Client: Which surface of the target does this binder cover? The target is a SnoaL-like domain-containing protein from Roseobacteraceae, and the design is a 63-residue minibinder.

Target sequence: MIENQDEMNAARATLTAWLAAFNGKDLDALFALYTQDSVYANAKAPLKLGLDAVKPWYAGSIPNLKGRLLHKEEAAWQSGNLAGILGSYYFEPPTAEAGTGKEGSTGRVFLLFRKEDGAWRMAFDMDNTPEDVSPDWLKGA

Starting binder sequence: SYRDLMSEAQARMLFEALKDFLRYLAGTRAARRFADIVEDFLEQFDPDDPDVREVRRVIREVR

Modelled complex:
């Protein structure tokens, strides 16, 4: 259910900005898109509780990432001040690494956004690496 | 509790959102895919916690 399409689209715009900040390695812009109590839940790791715990995770990983993060929405939901997006992601390798045998990684992600003071911010990020996500779904979008 | 991992208000917001989204996805291909992520998340919590049990009940309904 999407109670208000304008609110849902505003939450989607936060995700678009997040991807741009992530891919541009702009950590300040990235973290401005989070709630202070945001939680990151990777399927095989302890929870990162609060933005202060989320920041070191991304600051330690993003500078060394090669390639570009792509995302495709599978389902969306919005009610009141909450919005959710279930999607798939693909770390597309750089063109220079094509044919090296290195393949981009894929996964599934659920993002929950909360509206604070007129702005939609990421409040919960949950991902895993299921075997059924293929890079080819991005080509058919 | 979870409670020891995050604030009560934050946890309530999250668990209610998970149940609502699971119910919304019921009967679609996305239901099982989302349920798998939710189950992985729930492993961080006491399996006897009433809220964890309730989310797992909803997963069974939408599977």

Consultant: It covers a face made mostly of strands. The target's W77, L82, L86, F110, L112, F124 and M126 form a hydrophobic patch, with polar residues such as D37, R108, N128 and D132 nearby, and two binder helices lie across it. Nothing here has been made or tested, so all structures and binding effects are computed. Each trial is compared with the parent, meaning the best design so far.

Client: In the first helix, binder L18 rests against the target's F110. Does L18->A leave predicted binding unchanged?

Consultant: Yes, essentially, and the parent stays. Alanine makes no lasting contact with the target. Other binder residues also cover F110, which may make this leucine dispensable.

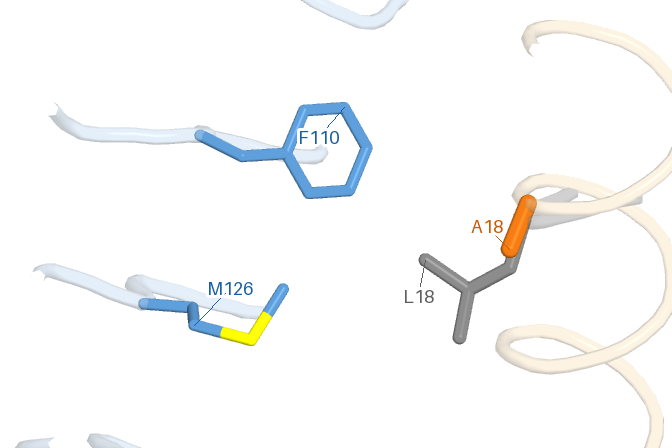
L18->A beside target F110 and M126, with the old side chain gray, the new one orange and target residues blue. Only one of the repeated predictions is pictured each time, with dashes for its possible hydrogen bonds; the text follows the consensus of the predictions, so the two can differ.

Client: Binder M13, in the same helix, touches target L82, L112 and R114. Is the M13->F variant expected to bind less well than the parent?

Consultant: No, about as well, so methionine stays. The ring keeps target L82 and L112 and trades R114 for A123, while binder Q10, A17 and F21 each lose some packing. Either hydrophobic side chain seems to serve here.

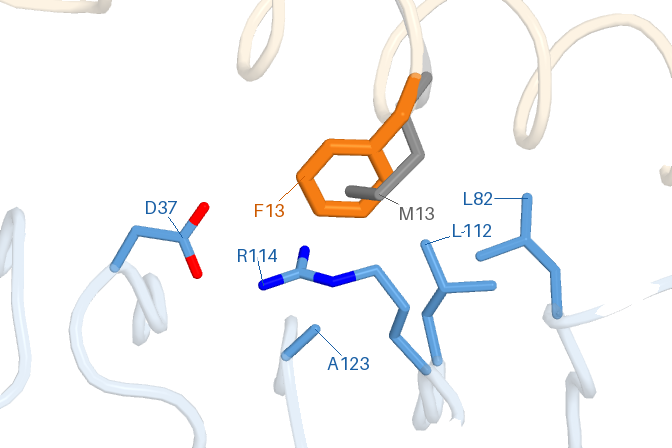
M13->F with target D37, L82, L112, R114 and A123.

Client: A turn further on, binder A17 sits against target W77 and L112. Following A17->M, how does the binder compare with the parent?

Consultant: It is predicted to bind far worse, and the mutation is dropped. Methionine keeps both contacts and reaches target F110, but binder L18 loses its own contact with that ring. The helix probably lies too close to the target here to accommodate a long side chain.

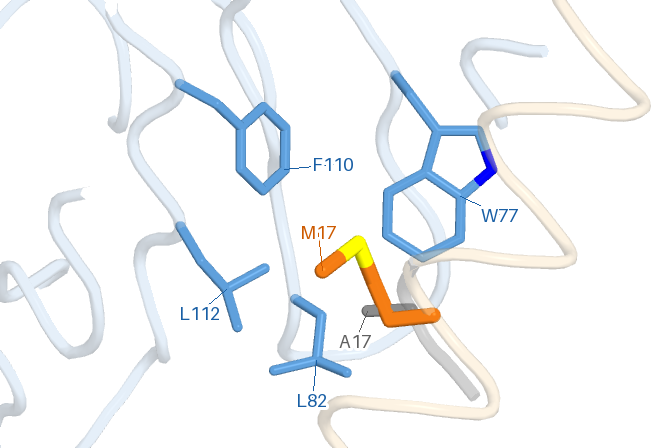
A17->M with target W77, L82, F110 and L112.

Client: Binder L14, also in the first helix, leans on target F124. Which way does binding move with L14->W?

Consultant: Sharply downward in the prediction, so leucine stays. Tryptophan still touches target F124 and finds no new partner. The contacts alone don't explain the drop, though the bulky indole may fit poorly between the helix and the strands.

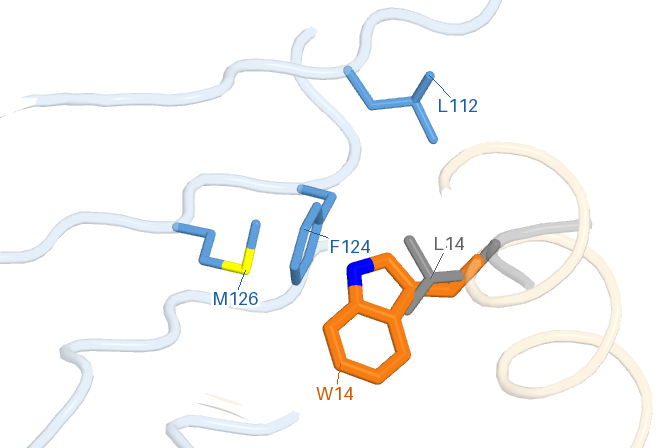
L14->W with target L112, F124 and M126.

Client: In the second helix, binder F41 covers target A41, L47, F124 and M126. What happens to binding if we go with F41->R?

Consultant: Little is predicted to change, and the parent stands. Arginine keeps target A41 and M126, gives up L47 and F124, touches A43 and hydrogen-bonds to the backbone of D127. The site appears to accept a charged side chain without needing the ring.

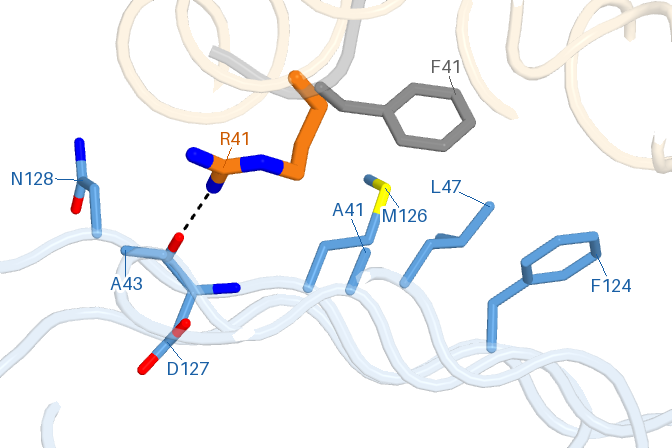
F41->R with target A41, A43, L47, F124, M126, D127 and N128.

Client: Take that same phenylalanine, with its broad contact, down to a methyl group. Is the F41->A variant predicted to bind more strongly?

Consultant: No, it appears comparable, so phenylalanine stays. Alanine touches only target M126, while binder M6 picks up target L49 and binder L18 picks up M126. Those adjustments may compensate, but together with the arginine result, this suggests the ring contributes less than its contacts imply.

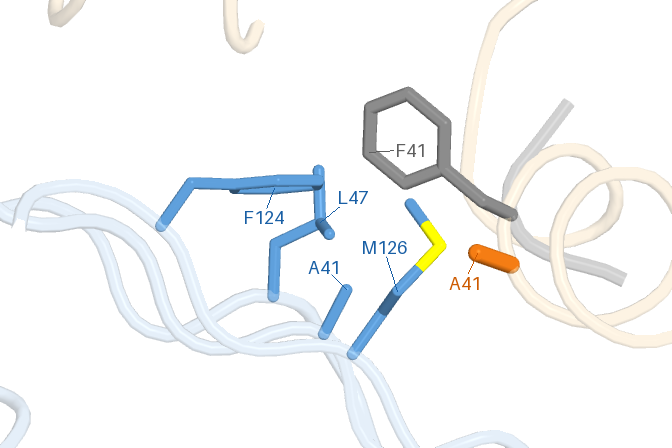
F41->A with target A41, L47, F124 and M126.

Client: Binder I37, in the second helix, lies against target R108, V109, M126 and N128. Does I37->Y leave binding as it is?

Consultant: No, computed binding falls steeply, and the mutation is discarded. Tyrosine keeps those partners and adds a hydrogen bond to the backbone of R108. Elsewhere, binder Y24 gains a bond to the backbone of target A76, and binder A17 loses target W77. A rigid ring is probably too large for this spot, despite the added bonds.

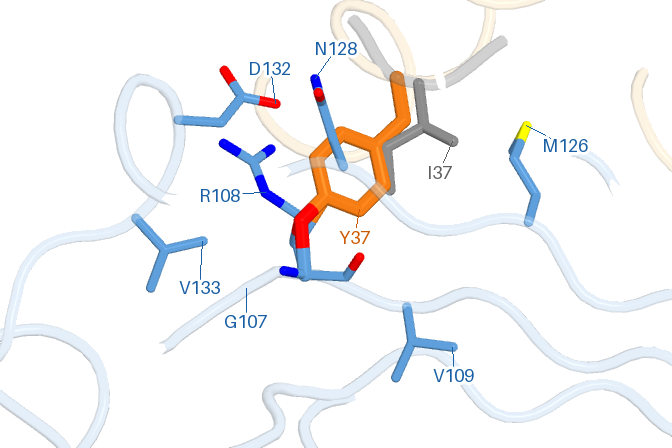
I37->Y with target G107, R108, V109, M126, N128, D132 and V133.

Client: Back in the first helix, binder F21 nestles among target A75, A76, W77, L86 and F110. Does the F21->Y variant bind less well than the parent?

Consultant: Yes, it is predicted to bind less well, so phenylalanine stays. Tyrosine hydrogen-bonds to the backbone of target A75 and A76 and reaches G84. Binder Y2 and Y24 gain contacts, while binder Q10 and A17 lose some. Burying a hydroxyl means stripping away its water, and the new bonds may not repay that cost.

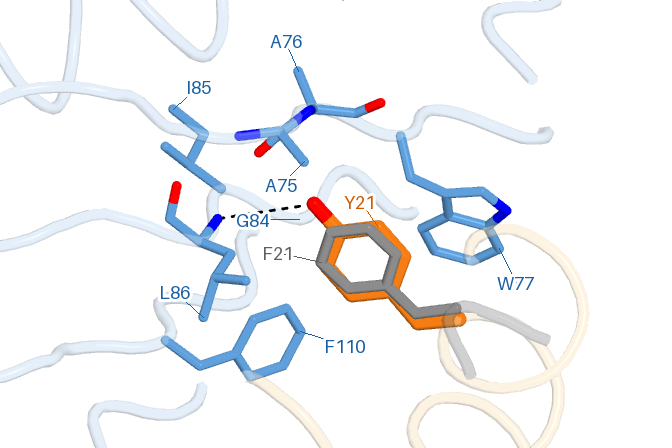
F21->Y with target A75, A76, W77, G84, I85, L86 and F110.

Client: Return to binder I37, on target R108, V109, M126 and N128. After I37->L, how does binding compare with the parent's?

Consultant: It is predicted to be better, and this variant becomes the parent. Leucine retains all those contacts and adds target F110 and D127. It has the same volume as isoleucine but branches farther from the backbone, which likely lets it fill the site more fully without crowding it.

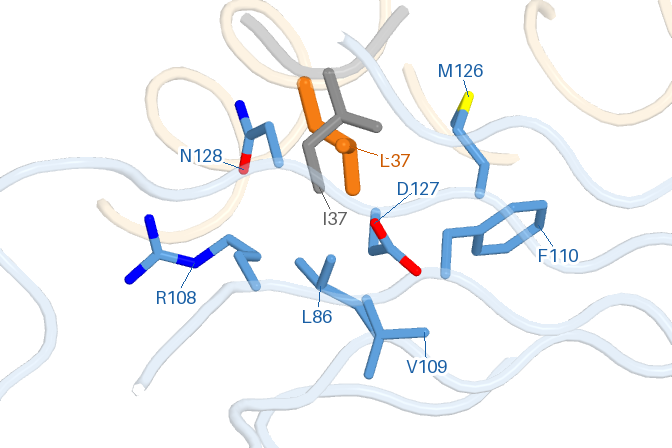
I37->L with target L86, R108, V109, F110, M126, D127 and N128.

Client: Binder L37 now touches target R108, V109, F110, M126, D127 and N128. In which direction does L37->F take binding?

Consultant: Far downward, according to the prediction, so leucine is kept. Phenylalanine touches the same residues, but binder D40 no longer packs against target A43 and N128. The ring may push this part of the helix away. It also suggests that tyrosine's trouble here goes beyond its hydroxyl.

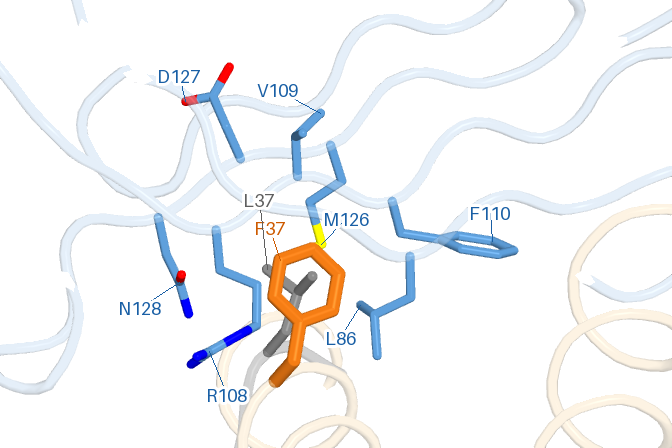
L37->F with target L86, R108, V109, F110, M126, D127 and N128.

Client: In the loop before the first helix, binder L5 contacts target L49. What happens with L5->N?

Consultant: Predicted binding is roughly unchanged, and the parent stays. Asparagine only grazes target L49. Binder F34 gains target M126 and binder Q44 bonds to the backbone of target A45, while binder D40 loses packing on target N128. The leucine pairing at this edge seems to matter little.

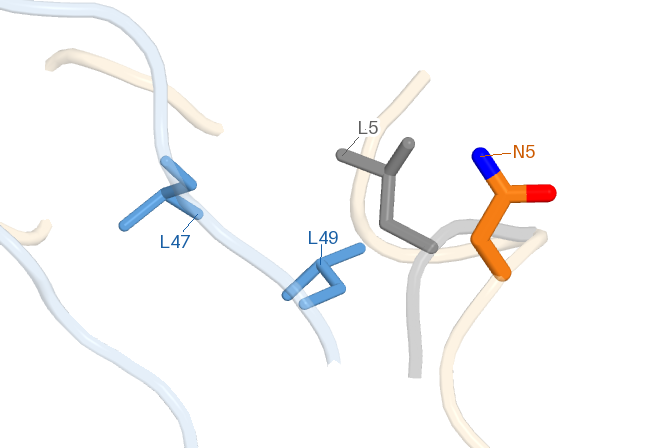
L5->N with target L47 and L49.

Client: Binder L14 still rests on target F124. Is the L14->I variant predicted to bind more strongly?

Consultant: Yes, it appears to, and it becomes the parent, carrying I37->L along. Isoleucine keeps target F124 and adds V39. Binder M13 also reaches target A123, and binder Y2 settles against target P46 and bonds to the backbone of L47. Given the tryptophan result, the site seems to reward a compact, well-placed branch over extra bulk.

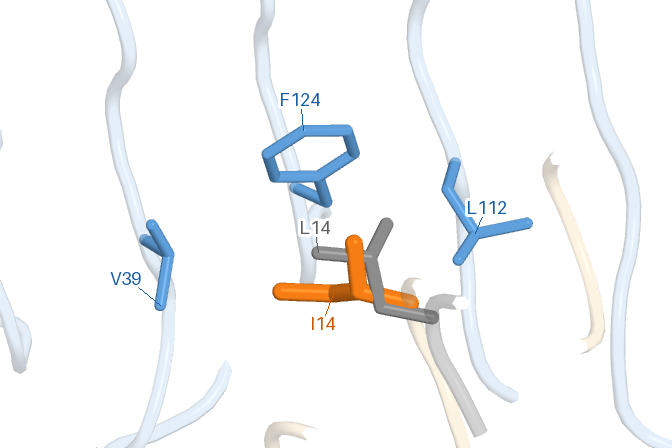
L14->I with target V39, L112 and F124.

Client: Binder F34, in the second helix, lies on target L86, F110 and M126. Does F34->L leave binding unchanged?

Consultant: Yes, the prediction is about the same, and phenylalanine stays. Leucine holds target L86 and F110 but not M126. Binder A17, L25 and R33 gain packing, while binder Y2 and Y24 lose hydrogen bonds and D40 loses some packing. A smaller hydrophobic side chain seems sufficient here.

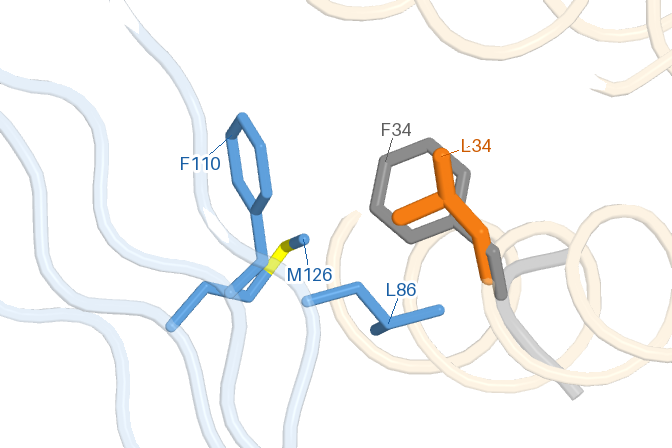
F34->L with target L86, F110 and M126.

Client: Binder A30, a helical turn earlier, only brushes target L86. Would the A30->V variant bind less well than the parent?

Consultant: No, it is expected to bind about as well, and alanine is retained. Valine makes just glancing contact with target E74, A75 and L86. There appears to be spare room here, with little for the extra methyl groups to grip.

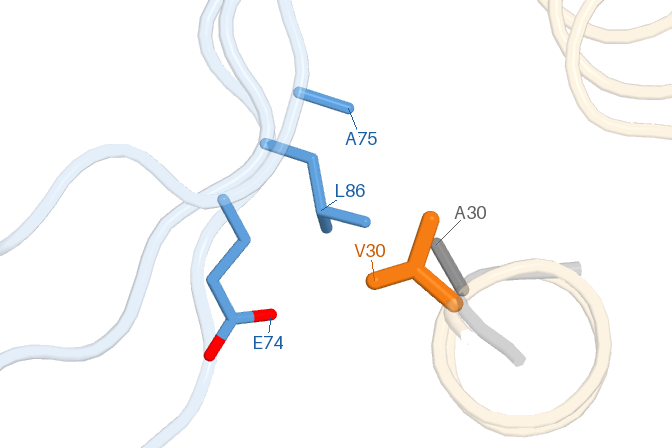
A30->V with target E74, A75 and L86.

Client: Consider binder L37 again, against target R108, V109, F110, M126, D127 and N128. Following L37->Y, how does the binder compare with the current parent?

Consultant: Its predicted binding is far worse, so leucine remains. Tyrosine hydrogen-bonds to the backbone of target R108, M126 and N128 but loses F110. Binder Y2 and Y24 lose their bonds to target L47 and A76, and Y24 leaves target W77. Every aromatic tried here fares badly, which points to size and shape as the problem.

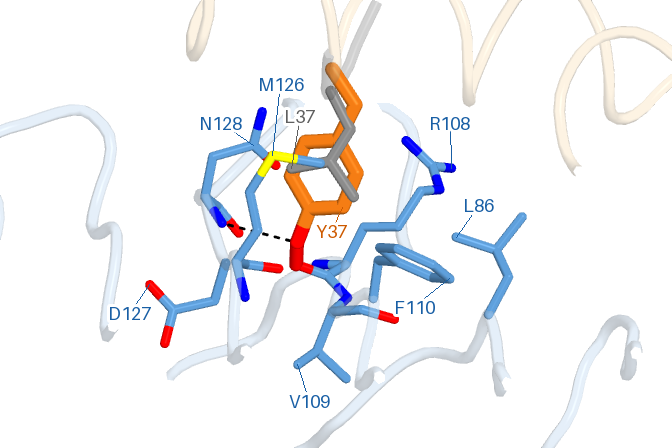
L37->Y with target L86, R108, V109, F110, M126, D127 and N128.

Client: Near the binder's N-terminus, Y2 lies against target P46 and L47 and bonds to the L47 backbone. Which way does binding go with Y2->S?

Consultant: Neither way to any clear extent in the prediction, so tyrosine stays. Serine has no persistent target contact. Binder M6 also loses target L49, binder Q10 loses packing on target D37, and binder R33 loses its salt bridge to target D132. These peripheral contacts may contribute little, and their loss with Y2 suggests that the Y2 contacts seen after L14->I don't account for that gain.

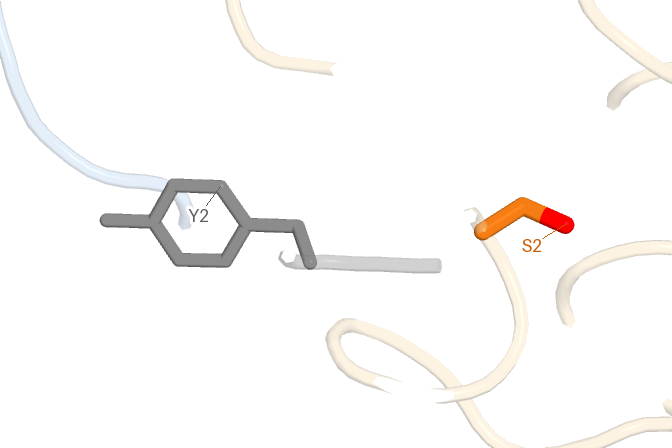
Y2->S, with the old binder overlaid on the new pose and no target residue near enough to draw.

Client: Binder A30 still has only its light touch on target L86. What happens if we choose A30->H?

Consultant: Computed binding hardly moves, and the parent stands. Histidine lies against target E74 and hydrogen-bonds to its backbone. As with valine, the position seems roomy, and a bond at the rim probably just replaces one with water.

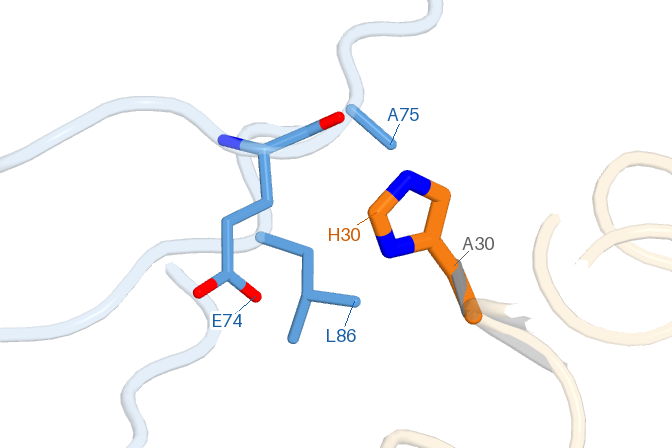
A30->H with target E74, A75 and L86.

Client: And binder L5, in its loop against target L49: is the L5->Q variant predicted to bind more strongly?

Consultant: No, it appears comparable, so leucine is kept. Glutamine maintains the contact with target L49. Asparagine nearly loses that contact with the same outcome, so the position seems indifferent to these substitutions.

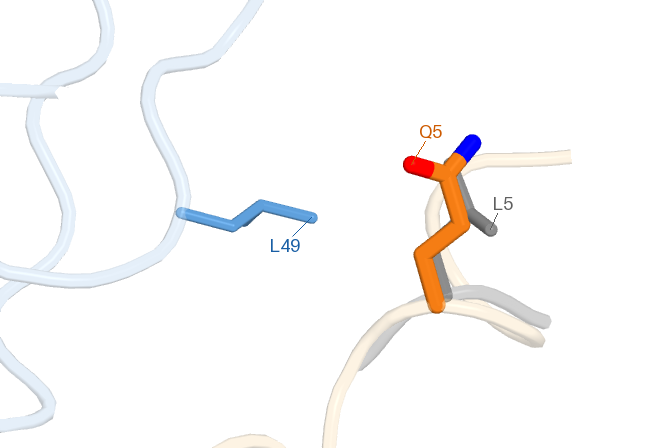
L5->Q with target L49.

Client: Which design comes out best overall?

Consultant: The one carrying L14->I/I37->L. It is predicted to bind far better than the starting design, and its interface is modelled with confidence.

Final binder sequence: SYRDLMSEAQARMIFEALKDFLRYLAGTRAARRFADLVEDFLEQFDPDDPDVREVRRVIREVR

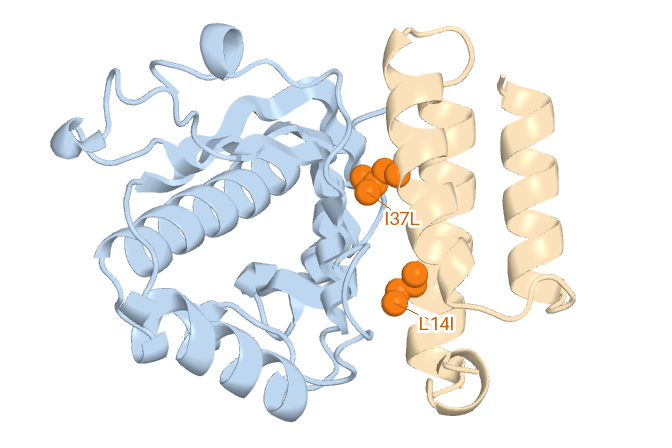
The whole final complex, with the target pale blue, the binder pale orange and the side chains changed by L14->I/I37->L as orange spheres.

Client: So what does this target want from a binder?

Consultant: The predictions favor closely fitted hydrophobic side chains across its strands, and four binder positions stand out. Position 37 does best with leucine, against target R108, V109, F110 and M126 through N128. Position 14 does best with isoleucine, against target V39 and F124. Position 21 prefers phenylalanine to tyrosine among target W77, L86 and F110, and position 17 prefers a small alanine to methionine beside target L112.

Binder positions 13 and 34 accept either of the hydrophobic residues tried, and positions 2, 5, 18, 30 and 41 tolerate the substitutions made there, at least one at a time. Binder Q10, D20, Y24, R33, D40 and Q44 also touch the target, but no trial mutates them.

The predictions argue against aromatic rings at binder position 37, tryptophan at 14, a long side chain at 17 and an added hydroxyl at 21. None of the mutated side chains that gain hydrogen bonds improves predicted binding. On this surface, the predictions favor refining the shape of a side chain while keeping its size.